# A minibinder against a Streptomycetaceae HTH crp-type protein

The starting design is a 79-residue helical minibinder that rests its second and third helices, and the loop between them, against an HTH crp-type domain-containing protein from Streptomycetaceae.

Target sequence: MMLYSSTALWSILPDLDLPPATMRVLARLQSVQQPGGLIVESQVDMAGALGLSQVTVSRSMRTLRERNLVIGPRGAKRLHPLIAGYASSEDYERAAIEAVRRDDIPDITVPLYVQPPPRVGHAPPLSAVS

Starting design: QAERAALTAEERREHAKLLREFKQLLIEARAEVIRRGPDSPRTQRKYRRFRMIMIIFHLDGASIESLREVIELLKEILQ

Predicted structure:
């Protein structure tokens, strides 16, 4: 089934500062998702498909969860509604607006997006969120 | 793929009007969020909503219904 995907992920991707292996795992999730971002592929199969160790995939998935790019309980994990694929653009718009309205859907964590520097003459550290 | 009827001239005018209003409200909401800063709980909820709206609407072609809903959300941020 062909999914509609907005350019939202691409618009924030440069600012996410993801490790290379994590970028590859995210791309895999995008390519294998069910509608609404549902992830059914196991980490073992994902590791095989990407030529990565299971440890590397597990670490990458942890990073994605820490940034809220992957959310939900372990038995029903999914891509964040804003970057997930849908059956139509209308489905994307509905899901995205609902995600904004719900207080239980977290924001995607973007290190450089959080806030401006606190003082003149201070550069925000690149690791401000760690 | 939903079969989407072509917009009438009236619907195209309404869409253009809403898109202009959305863009203006987005500018105002951004300024308000920056002015207040991210540190209060009330500001944190508005900041979250504003950031998510910015992510959603990098795309042309949002429906009239969706533009109206997002406009309402932006107005709530400005309150």
């Amino acid at each position: 089934m062909m999914l509609y995907s907005s350019t939202a992920l691409w618009s924030i991707l440069p600012d996410l500062d993801l490790p290379p292996a994590t970028m590859r795992v995210l791309a895999r999730l995008q390519s294998v998702q069910q509608p609404g971002g549902l992830i059914v592929e196991s980490q073992v199969d994902m590791a095989g498909a990407l030529g990565l160790s299971q440890v590397t995939v597990s670490r990458s998935m942890r990073t994605l969860r820490e940034r809220n790019l992957v959310i939900g309980p372990r038995g029903a994990k999914r891509l964040h509604p804003l970057i997930a694929g849908y059956a139509s653009s209308e489905d994307y718009e509905r899901a995205a607006i609902e995600a904004v309205r719900r207080d239980d859907i977290p924001d995607i964590t973007v290190p450089l997006y959080v806030q401006p520097p606190p003082r003149v003459g201070h550069a925000p550290p690149l690791s401000a969120v760690s | 793929q939903a079969e989407r009827a072509a917009l009438t001239a009236e619907e195209r005018r309404e869409h253009a009007k809403l898109l202009r209003e959305f863009k203006q409200l987005l500018i105002e909401a951004r300024a308000e969020v920056i002015r207040r800063g991210p540190d209060s709980p009330r500001t944190q909820r508005k900041y979250r909503r504003f950031r998510m709206i910015m992510i959603i609407f990098h795309l042309d072609g949002a429906s009239i219904e969706s533009l109206r809903e997002v406009i309402e959300l932006l107005k709530e941020i400005l309150q």

The binder's M52, I53, I55 and I56 cover a nonpolar patch around target L82, A96 and V100. Its R48, R49 and R51 reach the acidic loop carrying target D103 and D107, while its S63 and S66 hydrogen-bond to target E93. All structures and binding effects here are computed, not measured.

## S to I at position 66

S66, in the third helix, hydrogen-bonds to target E93. Provided isoleucine is present, the binder's predicted hold loosens greatly. No reliable binding arrangement emerges, possibly because a hydrocarbon side chain cannot replace the hydroxyl as a partner for the carboxylate.

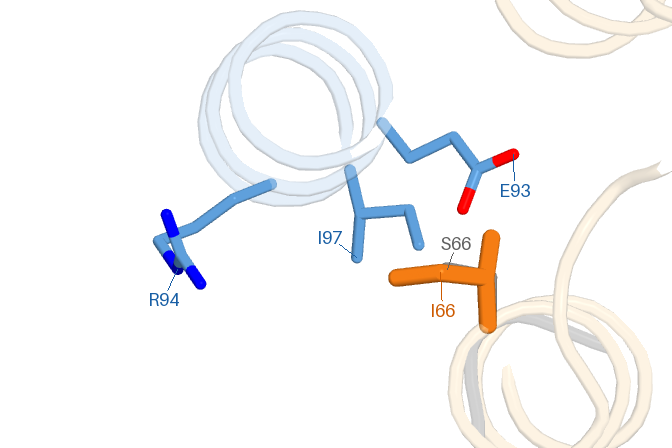
S to I at position 66, overlaid on the earlier pose near target E93, R94 and I97, with the old side chain gray, the new one orange and target residues blue. Here and below, any dashes link polar atoms that lie close in one sampled model; a bond that most other predictions lack is treated as absent in the text.

## I to L at position 55

I55, in the second helix, touches target L82. With leucine in place, the binder is predicted to outbind the starting design. It settles a little differently, and L55 reaches target A8 as well as L82. Branching farther from the backbone probably helps it span the two. This variant becomes the working design.

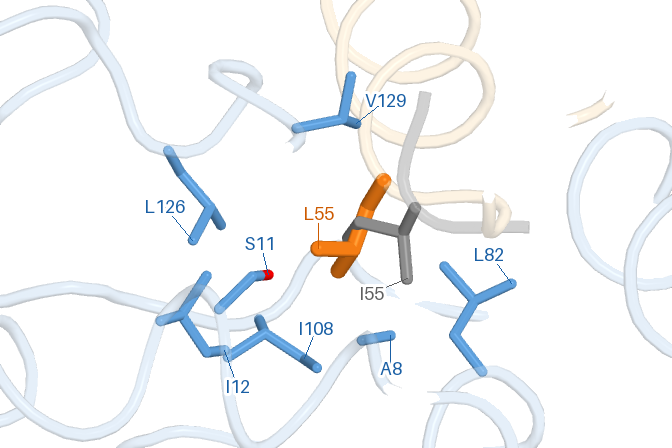
I to L at position 55, with target A8, I12 and L82.

## R to Q at position 45 and I to A at position 56

In the second helix, R45 forms a salt bridge with target D103, and I56 lies against target L82 and A96. Due to these swaps, the modelled interaction is reinforced. Q45 hydrogen-bonds to D103, and A56 meets target L82 and Y92. The binder moves, bringing its R51 against target Y113. A smaller residue at 56 may let the helix seat better, though neither swap is tested alone. Both are carried forward.

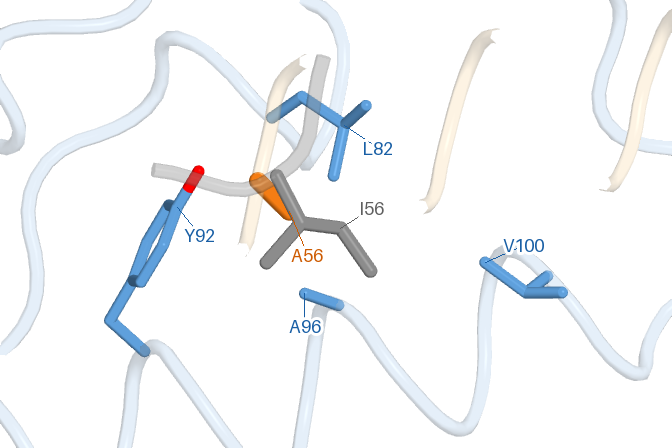
I to A at position 56, with target L82, Y92, A96 and V100.

## E to Y at position 69

E69, in the third helix, touches target I97 and pairs with target R101. The binder bearing tyrosine is predicted to stick less well than the working design. Y69 keeps the I97 contact but loses the salt bridge, suggesting that charge matters more here than added surface. E69 stays.

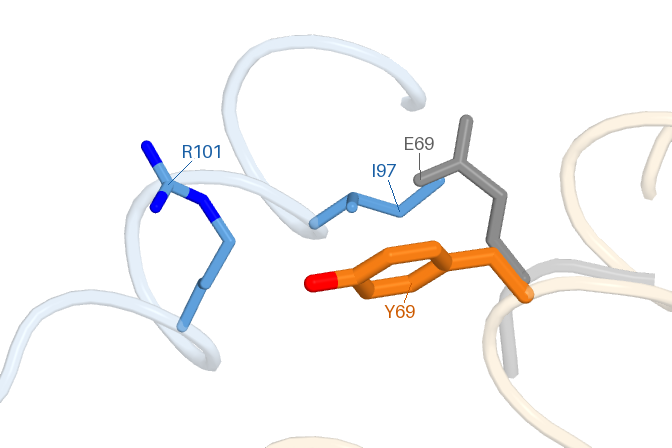
E to Y at position 69, with target I97 and R101.

## K to F at position 23 and S to I at position 66

K23, in the first helix, makes no lasting contact with the target, while S66 bonds to target E93. With both swaps present, the predicted hold loosens sharply. F23 also stays clear of the target. I66 touches E93 and I97 without hydrogen bonding, and the displaced binder loses its S63 bonds to E93 too. Given its earlier effect alone, isoleucine is the likelier cause. Neither swap is kept.

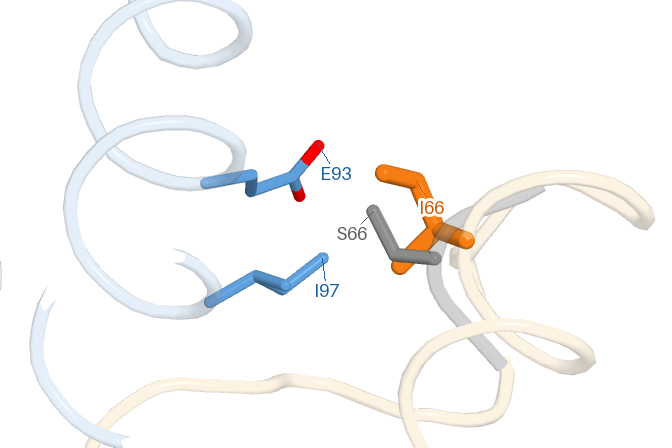
S to I at position 66, with target E93 and I97.

## T to G at position 43 and G to D at position 61

T43, in the second helix, has no consistent target partner, and G61, in the loop, only grazes target E93. With these swaps in place, the binder is expected to outbind the working design. Neither new residue gains a contact, but binder H58 now hydrogen-bonds to target T7 and rests against T7 and A8. The effect may be indirect, and the contacts do not show which swap is responsible. Both join the working design.

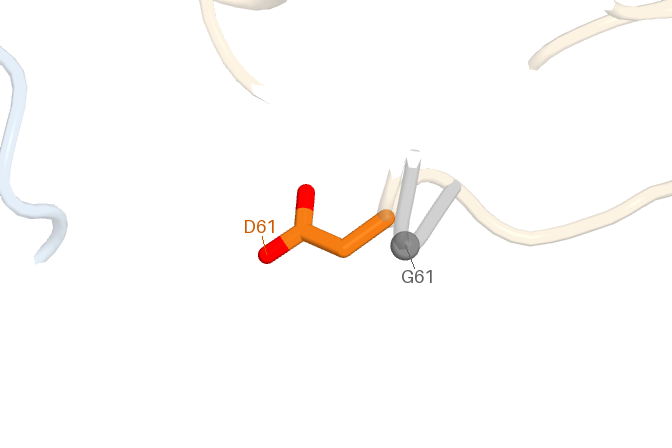
G to D at position 61, with no target residue near enough to draw.

## A to K at position 56

A56 sits against target L82. Due to lysine, the modelled interaction is severely undermined. K56 gains a salt bridge with target E93, but the binder is displaced: its F57 leaves target E93 and I97, and its H58 loses the bond to T7. The long, charged chain seems to disrupt more than it adds, so alanine remains.

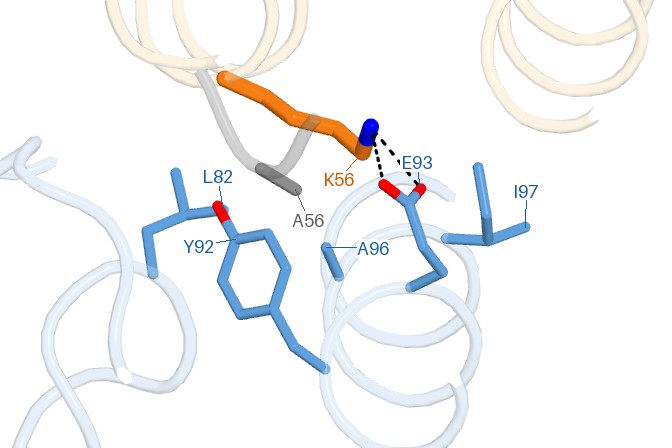
A to K at position 56, with target L82, Y92, E93, A96 and I97.

## M to N at position 52

M52, in the second helix, nestles among target L82, A99, V100 and D107. The binder bearing asparagine is predicted to stick far worse than the working design. N52 hydrogen-bonds to D107 but no longer reaches A99 or V100, and binder R48 loses its bonds to the backbone of target A99, V100 and R102. A short, polar side chain probably leaves this hollow underfilled. The swap is dropped.

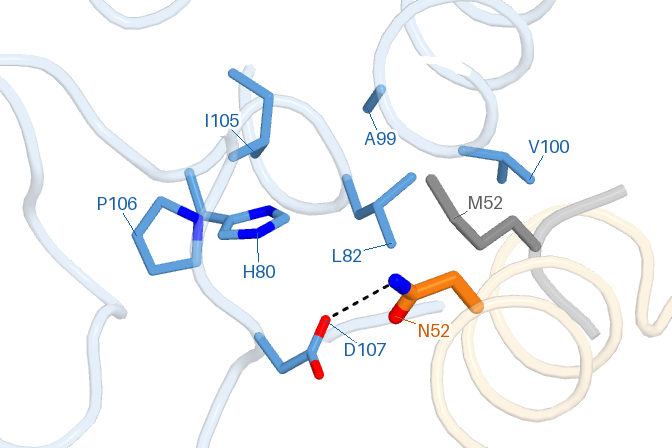
M to N at position 52, with target L82, A99, V100 and D107.

## P to T at position 38 and S to H at position 63

Both lie in loops: P38 has no regular target contact, and S63 bonds to target E93 through backbone and side chain. Provided both swaps are present, the predicted grip is about the same. T38 touches target A123, while H63 preserves the E93 bonds and adds contact with target E90. Histidine apparently can fill serine's role, but the working design is unchanged.

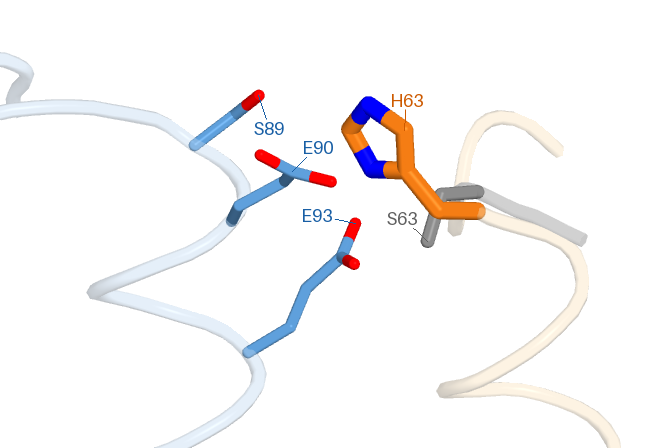
S to H at position 63, with target S89, E90 and E93.

## M to F at position 52

M52 fills the hollow by target L82, A99, V100 and D107. With phenylalanine in place, the binder appears to match the working design in predicted binding. F52 retains those neighbors and adds target H80, I105 and P106, while binder A56 slips off L82. The site seems to accept a larger nonpolar group without rewarding it. Methionine stays.

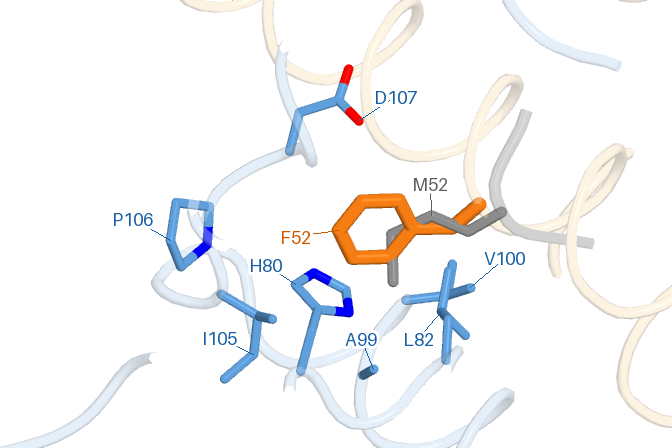
M to F at position 52, with target H80, L82, V100, I105 and P106.

## M to N at position 52 and H to Q at position 58

M52 occupies the hollow beside target V100, and H58, in the loop, engages target T7 and A8. Due to this pair, the computed interaction is greatly undermined. The binder moves, Q58 bonds to target S11 instead, and binder R48 again loses backbone bonds. Asparagine alone could account for the drop, so glutamine's effect is unknown. Neither is kept.

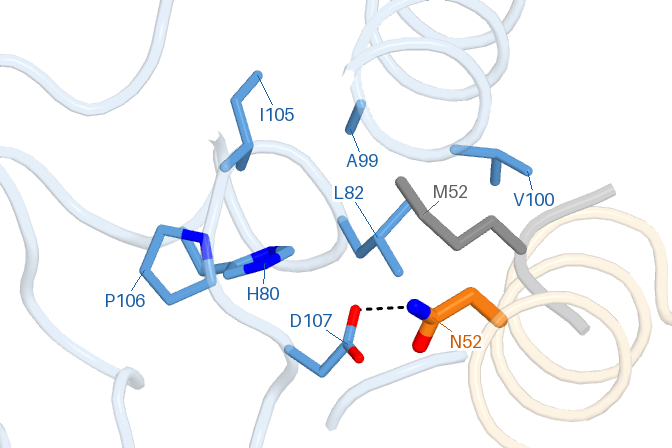
M to N at position 52, with target L82, A99, V100 and D107.

## R to V at position 51

R51, in the second helix, pairs with target D107, leans on Y113 and hydrogen-bonds to the backbone of I108. The binder bearing valine is expected to stick far worse than the working design. V51 merely brushes target P118, and as the binder moves, its Q45 and R48 lose hydrogen bonds too. Arginine's reach and charge probably hold this side in register, and it is retained.

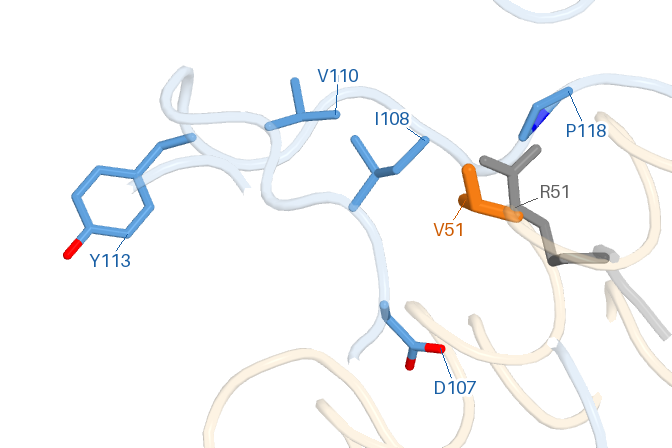
R to V at position 51, with target D107, I108, Y113 and P118.

## R to W at position 48 and F to Y at position 57

R48, in the second helix, bonds to the backbone of target A99, V100, R102 and I105 and pairs with D103. F57, in the loop, touches target E93 and I97. With both swaps present, the predicted hold loosens greatly. The binder docks differently, placing W48 near target I12, L16 and V110, while Y57 keeps only I97. Losing the arginine's network is the likelier cause, though the swaps are not separated. Both are discarded.

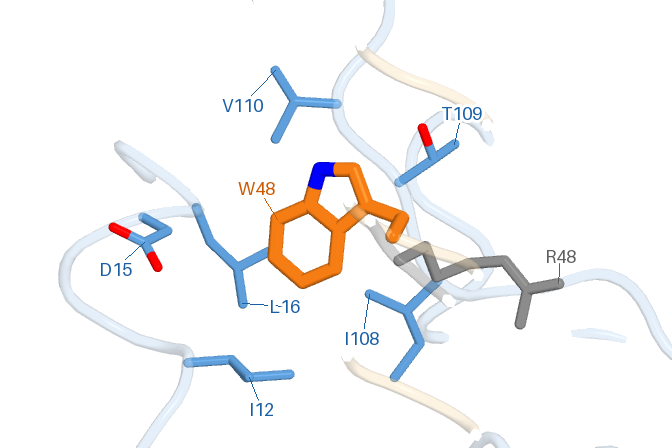
R to W at position 48, with the old binder overlaid on the new pose near target I12, D15, L16 and V110.

## R to Q at position 51 and S to A at position 63

R51 engages target D107, I108 and Y113, and S63 bonds to target E93. With these swaps in place, the binder is predicted to fall far short of the working design, and no dependable pose is found. Removing a charge on one side and a hydroxyl on the other may weaken both anchors, but their shares are unknown. Neither swap is adopted.

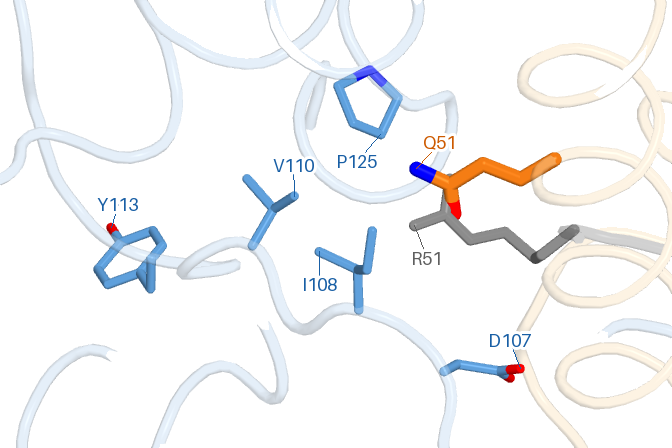
R to Q at position 51, with target D107, I108 and Y113.

## M to R at position 52

M52 lies against target L82, A99, V100 and D107. Due to arginine, the modelled interaction is undermined. R52 pairs with D107 and bonds to the backbone of target A99, R102 and I105, but the binder moves and its R48 loses bonds to A99, V100 and R102. The arginines appear to compete for the same carbonyls. Methionine remains.

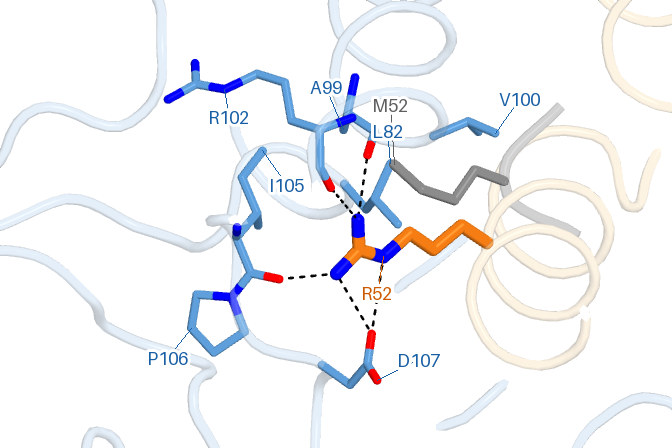
M to R at position 52, with target A99, R102, I105 and D107.

## L to F at position 55 and D to T at position 61

L55 touches target A8, I12 and L82, while D61 skims target E93. The binder bearing both swaps is predicted to stick about as well as the working design. F55 adds target I83 and I108, and T61 still only skims E93, but binder H58 loses T7. Gains and losses may cancel, and the pair is not carried forward.

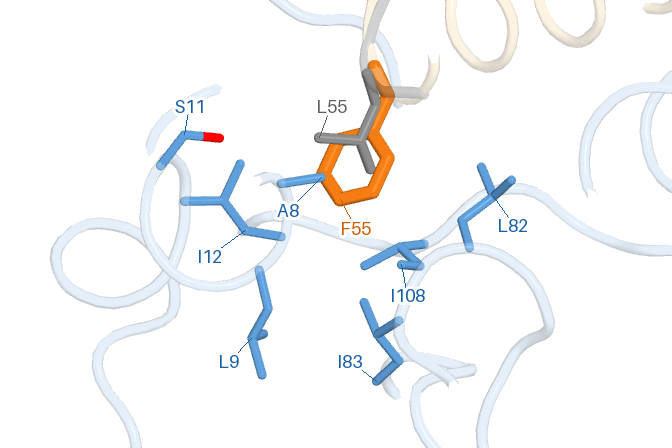
L to F at position 55, with target A8, I12, L82, I83 and I108.

## What the target wants from a binder

The best design overall carries G43, Q45, L55, A56 and D61. Its modelled interface is confident, and its predicted binding is far better than that of the starting design.

Final design: QAERAALTAEERREHAKLLREFKQLLIEARAEVIRRGPDSPRGQQKYRRFRMIMLAFHLDDASIESLREVIELLKEILQ

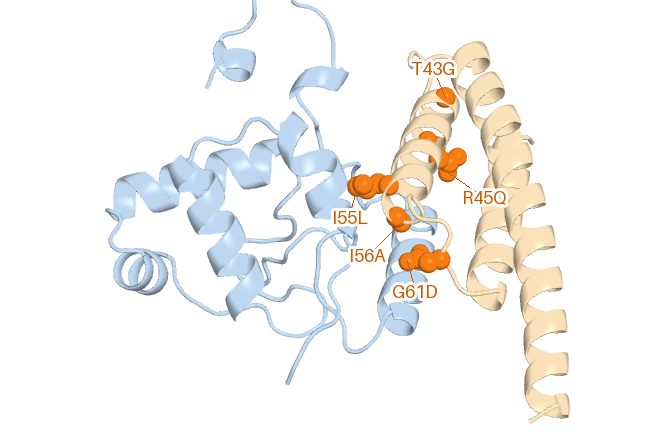
The final complex, with the target pale blue, the binder pale orange and side chains that differ from the start as orange spheres.

The predictions favor a nonpolar center between polar anchors. In the center, binder position 52 suits methionine or phenylalanine against target L82 and V100, and position 55 suits leucine over isoleucine. Small alanine fits at 56, although it is only introduced alongside another swap.

On one flank, the predictions favor arginines at binder positions 48 and 51, engaging target D103, D107 and the nearby backbone. On the other, they favor hydrogen-bond donors for target E93, with serine at 66 and serine or histidine at 63. Glutamate at 69 complements target R101.

They disfavor asparagine or arginine at 52, lysine at 56, and swaps that strip the anchors of their charge or hydrogen bonds. Here a new salt bridge does not make up for displacing established contacts, and extra aromatic surface brings no predicted gain.